The surface that this minibinder covered on MutT, a NUDIX-family 8-oxo-dGTP pyrophosphatase from Streptomycetaceae, consisted of strands bearing hydrophobic side chains, loops with exposed aromatic and basic groups, and an acidic spot on a helix.

Target sequence: MTKTWIDPTRYSAGLPKVTVFATLVFTDPEDRLLQLHSVNENRLQRWQLPGGNHDDPTESPWQVAVRETEEETGIRFAGPPLLLGVQWIPPRPYWPFAHQGFFFHGGRLTPHQMEGIRLDPDEHTHWQVRTLADWRPDIPDEQFEQLSLLLAARPGTPAYVETPAT

Starting binder: MNMEEIMAEFKRNLKKRWKEKGFPTAGVDEPEVSFPAPSAHESPSSVEEKAKLIEEELAKFGLKPVYAADKKNNIRVAAKPA

The predicted pose of the binder on its target:
Amino acid sequence: MTKTWIDPTRYSAGLPKVTVFATLVFTDPEDRLLQLHSVNENRLQRWQLPGGNHDDPTESPWQVAVRETEEETGIRFAGPPLLLGVQWIPPRPYWPFAHQGFFFHGGRLTPHQMEGIRLDPDEHTHWQVRTLADWRPDIPDEQFEQLSLLLAARPGTPAYVETPAT
Amino acid sequence: MNMEEIMAEFKRNLKKRWKEKGFPTAGVDEPEVSFPAPSAHESPSSVEEKAKLIEEELAKFGLKPVYAADKKNNIRVAAKPA
Repeated sequence: MTKTWIDPTRYSAGLPKVTVFATLVFTDPEDRLLQLHSVNENRLQRWQLPGGNHDDPTESPWQVAVRETEEETGIRFAGPPLLLGVQWIPPRPYWPFAHQGFFFHGGRLTPHQMEGIRLDPDEHTHWQVRTLADWRPDIPDEQFEQLSLLLAARPGTPAYVETPAT
Repeated sequence: MNMEEIMAEFKRNLKKRWKEKGFPTAGVDEPEVSFPAPSAHESPSSVEEKAKLIEEELAKFGLKPVYAADKKNNIRVAAKPA
């Protein structure tokens, strides 16, 4: 009896599409969280972790996180891919694909590394480090809750965050 | 009311509600209402309330939103009967 072969390209074309993003989570020597301020005044969430979309099929989410971080900040992260958490975002009417986030541990930056941060002025105006409590008034509640889970996570106990369906 | 008058009232109401929420209102006065698509690592909830208010205000006129992205990575809003 011959098994039915389905060409992988044809088979995968029938599967749901998911977009991916990846980030690195850094703190300073006093364990204050690094965020970058988006140039786009029309965004509700202007404070962002370093990172970006997966848009190259030859890159892993880890490679995206490392590459985008260097492009956005000049930080050349060479650490191992330690996962702090993942996020699942279901499709929305205005964005009809699920979106999968990877949040990697960037660790504690040295003062020298922080002094060397150079932002892409087309993407970010400035950066800050703050405690999570000091971030709270300037970020959406959902972002605060997400960052709380990520900062409480340890290597070996990553967070799973699921954005509710609408 | 004709569609032109409906869309004008929709935009006025939406602008008021976005402003009350402290949301940026850039793009509301364009021929099609627009707002930035979520950034790569941004939670969709950062735009969720804007989209919810669009749906609610169009529903007052028996309409539903139809979304499209443009080349500048903005979401544009048209309307169709519910």

All structures and binding outcomes here were predicted by a model that scored the interface, and none was measured.

The binder's central loop placed His41 against target Phe21 and Gln48. Its second helix lay along target Ile89, Arg92, Tyr94 and Glu142, and its strands also reached Tyr94. Each mutant was made from the running best, initially this design, and compared with it.

The first mutant combined Phe23 to Leu with Ala51 to Lys and was a far poorer predicted binder. Binder Phe23 had rested on target Leu44, and helical Ala51 on target Tyr94. The mutant could not be placed reliably. A long, charged lysine may have crowded the tyrosine, but the two mutations could not be judged separately.

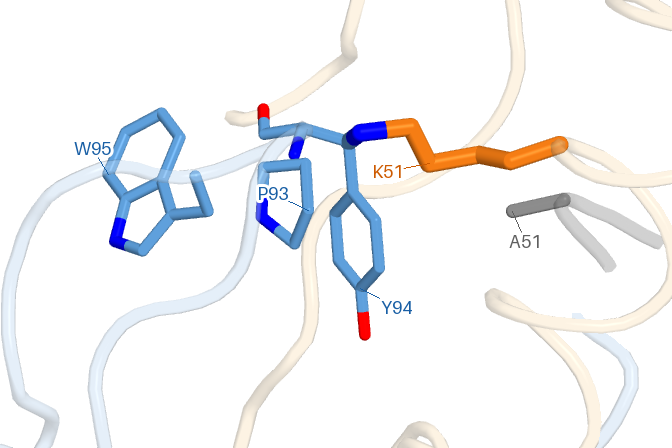
Ala51 to Lys, with the old side chain gray, the new one orange, and target Pro93, Tyr94 and Trp95 blue. Throughout, dashed lines are the polar contacts of just the one model drawn; the text goes by what most predictions agree on, which may be fewer bonds.

Glu42 to Gln, in the central loop, was computed to be about neutral and was not kept. Glutamate had formed a salt bridge with target Arg43. The uncharged glutamine lay against that arginine and hydrogen-bonded to the backbone of target Gln45, suggesting that other contacts could stand in for the charge pair.

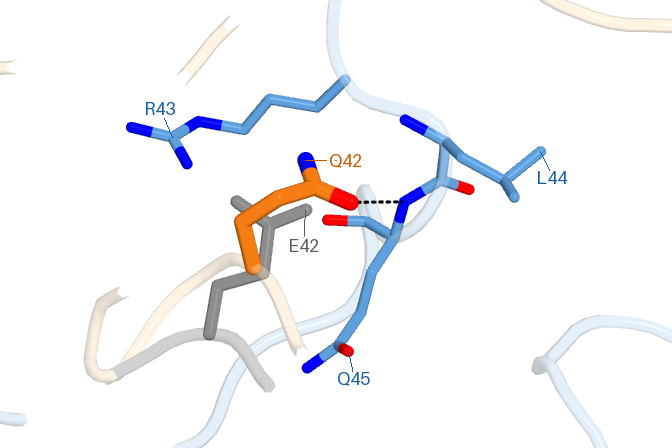
Glu42 to Gln beside target Arg43, Leu44 and Gln45.

Pro44 to Ile, in the second helix, was predicted to strengthen binding and gave a new running best. Proline had touched only target Ile89. Isoleucine also reached target Thr163 and Glu142 and made a backbone hydrogen bond to the latter. Proline lacks an amide hydrogen, so replacing it probably supplied a donor as well as more packing surface. Binder Glu42 lost its salt bridge in the process.

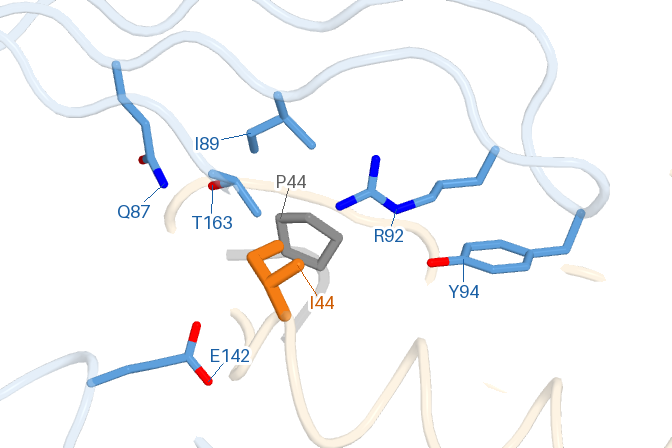
Pro44 to Ile among target Ile89, Glu142 and Thr163.

Ile75 to Tyr, on the third strand, was far inferior by the score. Isoleucine had contacted both Tyr94 and Trp95 of the target, whereas tyrosine met only Trp95, from which binder Ala37 and Ala69 came away. The larger ring may have wedged the surfaces apart.

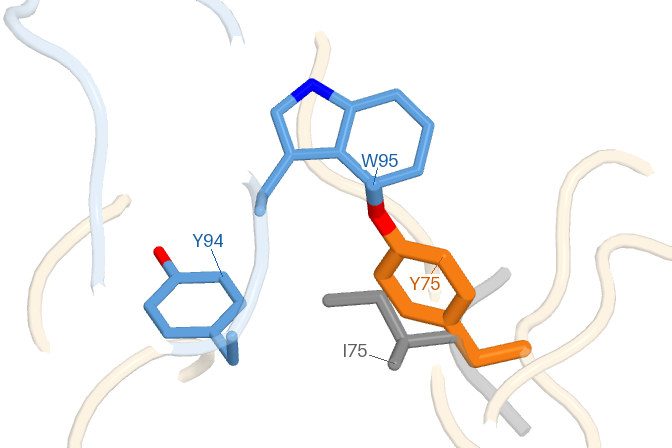
Ile75 to Tyr next to target Tyr94 and Trp95.

Changing Ser39 to Val in the central loop was computed to be unfavorable. Serine had only grazed the target, and valine pressed against target Arg43 and Gln48. Although the Glu42 salt bridge and a backbone hydrogen bond from binder Ala37 appeared, binder Gly27, Ala40 and His41 lost backbone hydrogen bonds. The branched side chain perhaps distorted the loop.

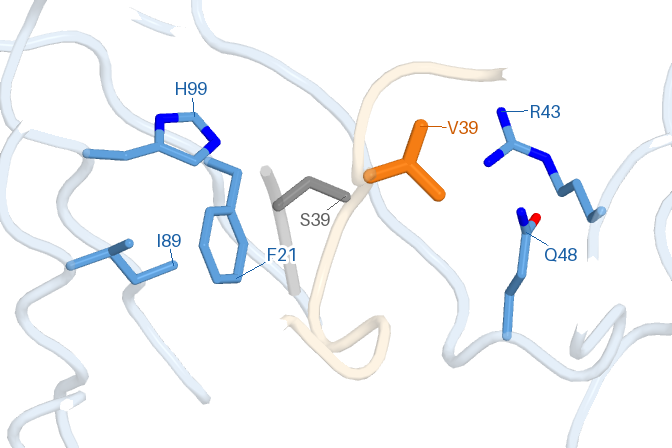
Ser39 to Val near target Phe21, Arg43, Gln48 and His99.

Ile75 to Ala was predicted to weaken binding greatly. No dependable arrangement of the complex emerged, but a methyl group would be unlikely to span target Tyr94 and Trp95 as isoleucine had. Together with the tyrosine mutant, this suggested a need for a hydrophobic side chain of intermediate size.

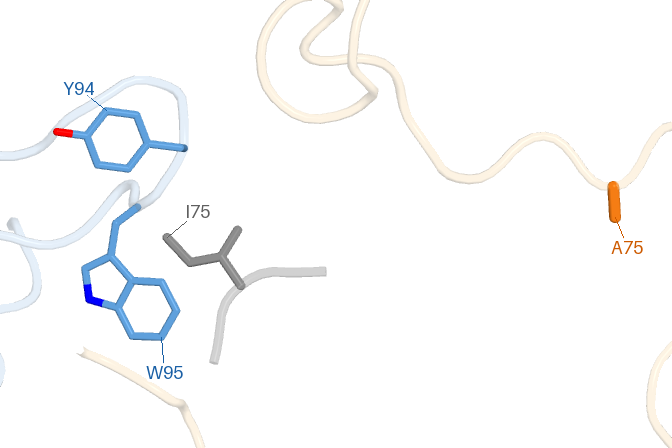
Ile75 to Ala by target Tyr94 and Trp95, with the mutant superimposed on the earlier design's pose.

Ser43 to His produced a much poorer predicted binder. This loop serine had sat against target Pro140 and hydrogen-bonded to target Glu142 and, through its backbone, to Gln45. The mutant's position was uncertain. An imidazole ring plausibly did not fit where a small hydroxyl had.

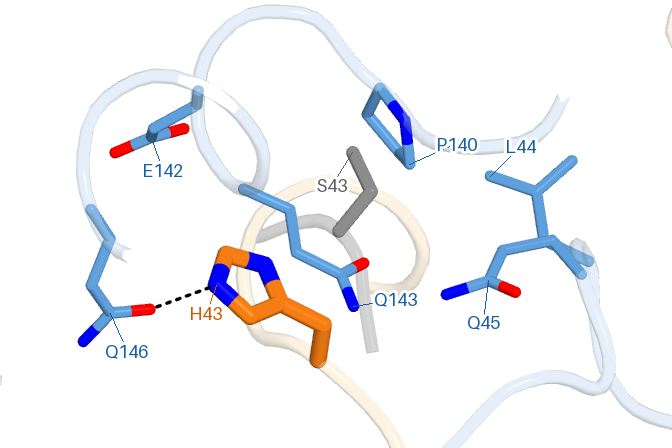
Ser43 to His among target Gln45, Pro140 and Glu142.

Val47 to Leu, in the second helix, was superior by the score and was carried forward. Both side chains leaned on target Tyr94, but binder Phe35 now joined them at that ring and binder Glu48 hydrogen-bonded to it. Binder Ser34 also gained a hydrogen bond to target Asn42. Leucine's longer reach may have seated the tyrosine more snugly.

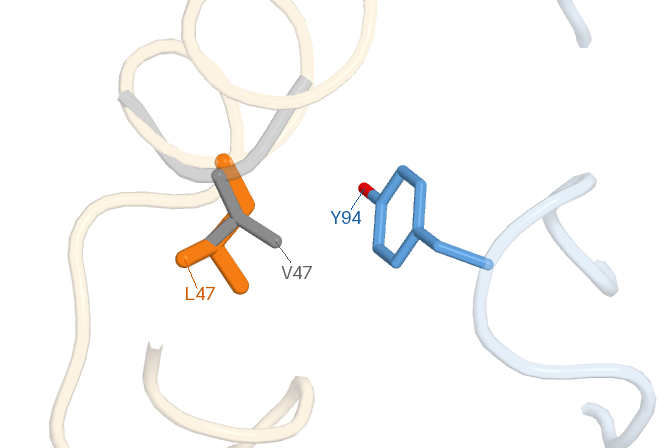
Val47 to Leu against target Tyr94.

Pairing Glu42 to Asn with Glu48 to Met was computed to be strongly unfavorable. Asparagine gave up contact with target Arg43 and Leu44. Methionine reached target Ala165 and Thr166 but could reproduce neither the salt bridge to target Arg92 nor the side-chain hydrogen bond to Tyr94. Added packing apparently did not repay these losses, though either mutation could have been responsible.

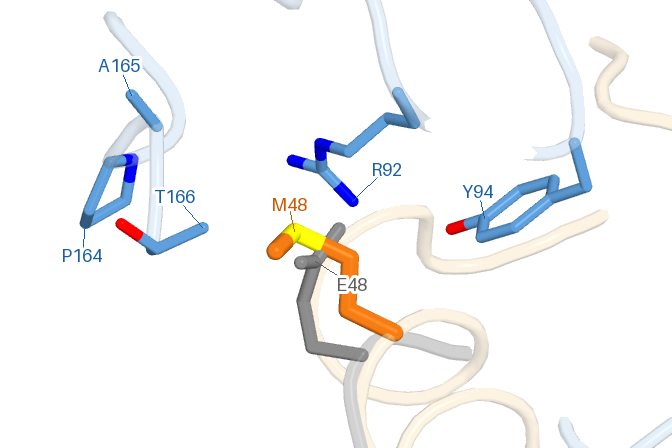
Glu48 to Met near target Arg92, Tyr94, Ala165 and Thr166.

Ala37 to Gly was inferior by the score. The loop alanine had touched target Trp95, while glycine made no lasting contact, and binder Phe35 left target Tyr94. Removing the methyl group probably cost packing and made the loop more flexible.

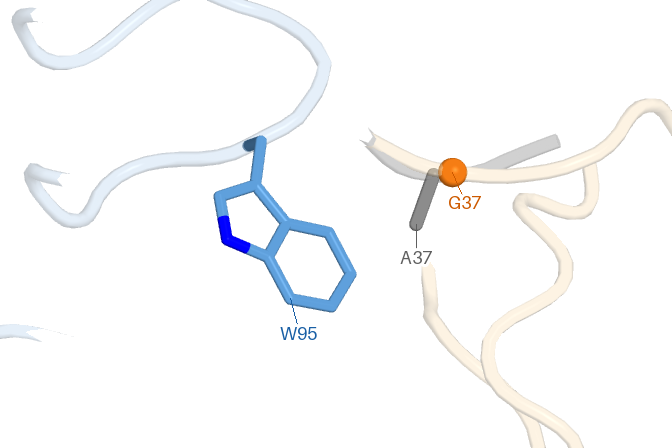
Ala37 to Gly beside target Trp95.

On the second strand, Tyr67 to Glu was predicted to weaken binding severely. The binder's ring had covered target Pro93 and Tyr94, and the model found no convincing placement without it. A carboxylate, which is costly to remove from water, was likely a poor partner for those rings.

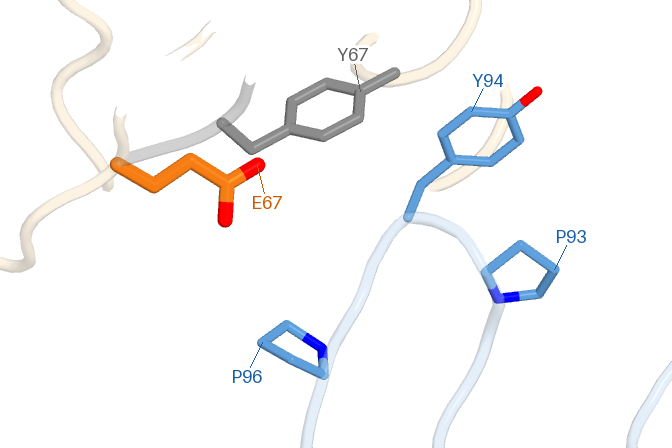
Tyr67 to Glu by target Pro93, Tyr94 and Pro96.

Ala40 to Pro together with Glu48 to Asp gave a better predicted binder, which became the running best. Proline retained alanine's contacts with target Phe21 and Phe103 and its backbone hydrogen bond to Gln45. Aspartate preserved the salt bridge to target Arg92 and the hydrogen bond to Tyr94, and added a backbone hydrogen bond to that tyrosine. Binder Ser39 settled against target Phe21 and His99, and binder Glu42 regained its salt bridge. A stiffer loop or a shorter acid could have helped, but neither was tested alone.

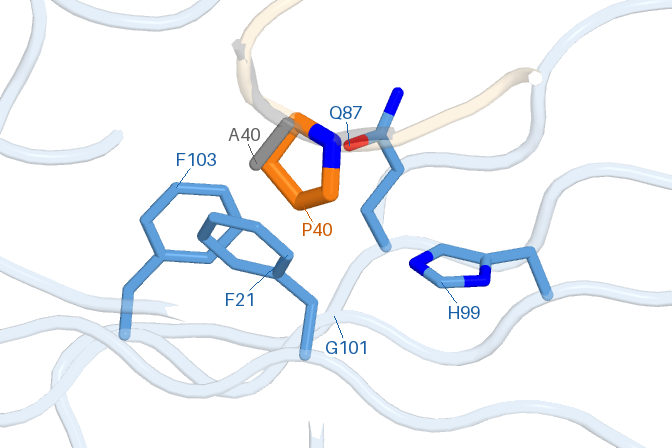
Ala40 to Pro among target Phe21, His99 and Phe103.

Ile44 to Glu was computed to be highly unfavorable. Glutamate still touched target Ile89 and Thr163 and kept the backbone hydrogen bond, but it brought a negative charge close to target Glu142. Binder Ser39 and His41 also slipped off target Phe21. Repulsion and the partial burial of a charge were both plausible causes.

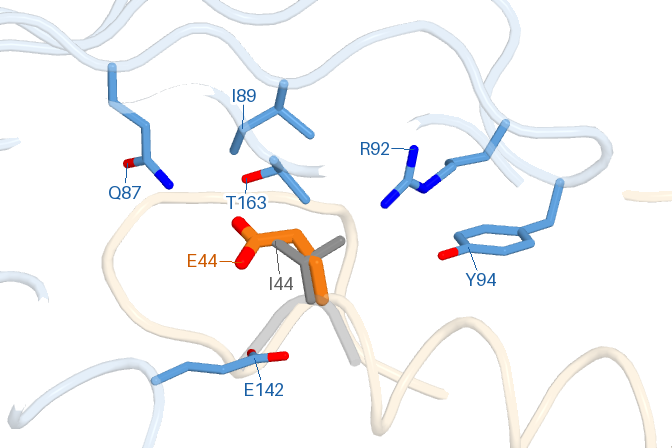
Ile44 to Glu near target Ile89, Glu142 and Thr163.

Phe23 to Ile made a poorer predicted binder. From its loop, phenylalanine had reached target Leu44, whereas isoleucine found no stable partner. The shorter, branched side chain probably could not bridge the gap.

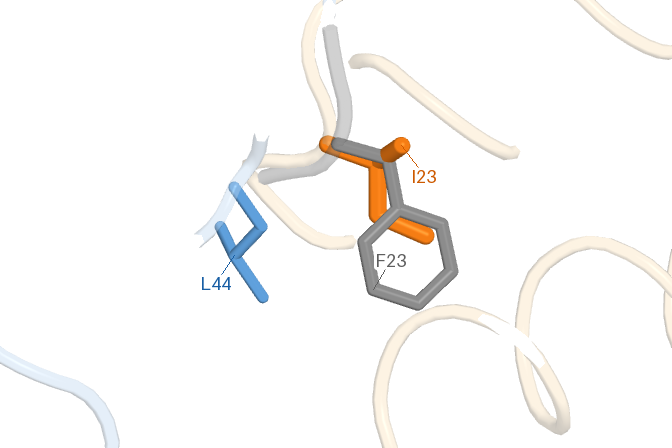
Phe23 to Ile next to target Leu44.

A mutant carrying Phe35 to Trp and Ile44 to Glu was far inferior by the score. Tryptophan maintained the first strand's contact with target Tyr94, while glutamate lay against target Ile89, Arg92 and Thr163 without the backbone hydrogen bond to Glu142. Because Ile44 to Glu had fared very poorly alone, it could explain the result, leaving tryptophan's effect unknown.

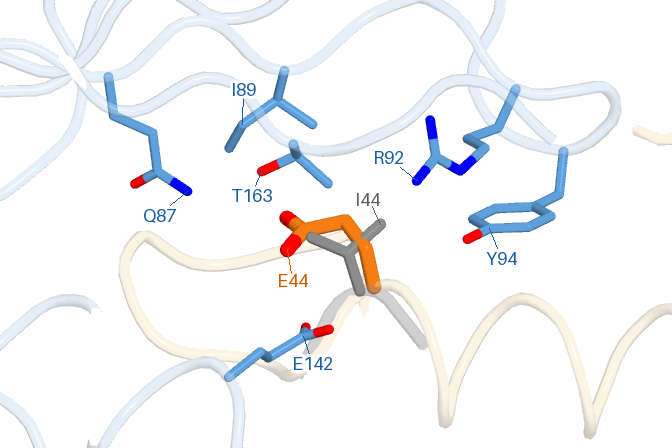
Ile44 to Glu amid target Ile89, Arg92, Glu142 and Thr163.

His41 to Thr with Ile44 to Leu was predicted to weaken binding sharply. Histidine had contacted target Phe21 and Gln48 and hydrogen-bonded to the backbone of Leu49. Threonine touched target Leu49 and Phe103 without that bond. Leucine stayed on target Ile89 and Thr163 but lost the backbone hydrogen bond to Glu142. Either loss might have mattered.

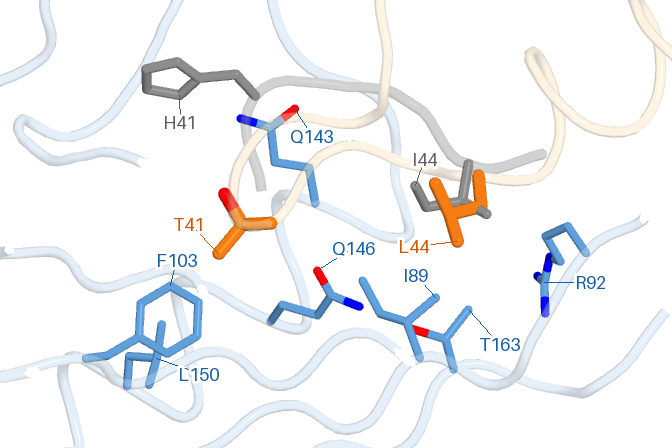
His41 to Thr and Ile44 to Leu near target Ile89, Phe103 and Thr163, with the old binder superimposed on the new pose.

The best design overall carried Ala40 to Pro, Pro44 to Ile, Val47 to Leu and Glu48 to Asp. It was a far better predicted binder than the start, with a confidently modelled interface.

Final binder: MNMEEIMAEFKRNLKKRWKEKGFPTAGVDEPEVSFPAPSPHESISSLDEKAKLIEEELAKFGLKPVYAADKKNNIRVAAKPA

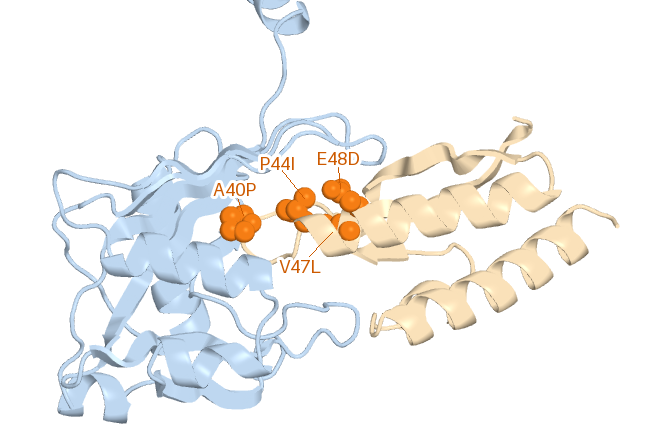
The whole final complex, with the target pale blue, the binder pale orange and side chains that differ from the start as orange spheres.

For this target, the predictions favored a fitted hydrophobic cradle around its Pro93, Tyr94 and Trp95: an aromatic ring at binder position 67, leucine at 47, a medium-sized aliphatic side chain at 75 and alanine's methyl at 37. They also favored binder Phe23 reaching target Leu44, and binder Ile44 packing on target Ile89 while offering its backbone to Glu142. The central loop did best with small serines at 39 and 43, while the charge at 42 appeared dispensable. Proline at 40, histidine at 41, alanine at 51 and a short acid at 48 facing target Arg92 were supported only by paired mutations. The predictions argued against acids at binder positions 44 and 67, added bulk at 39, 43 or 75, and trimming the side chains at 23, 37 or 75.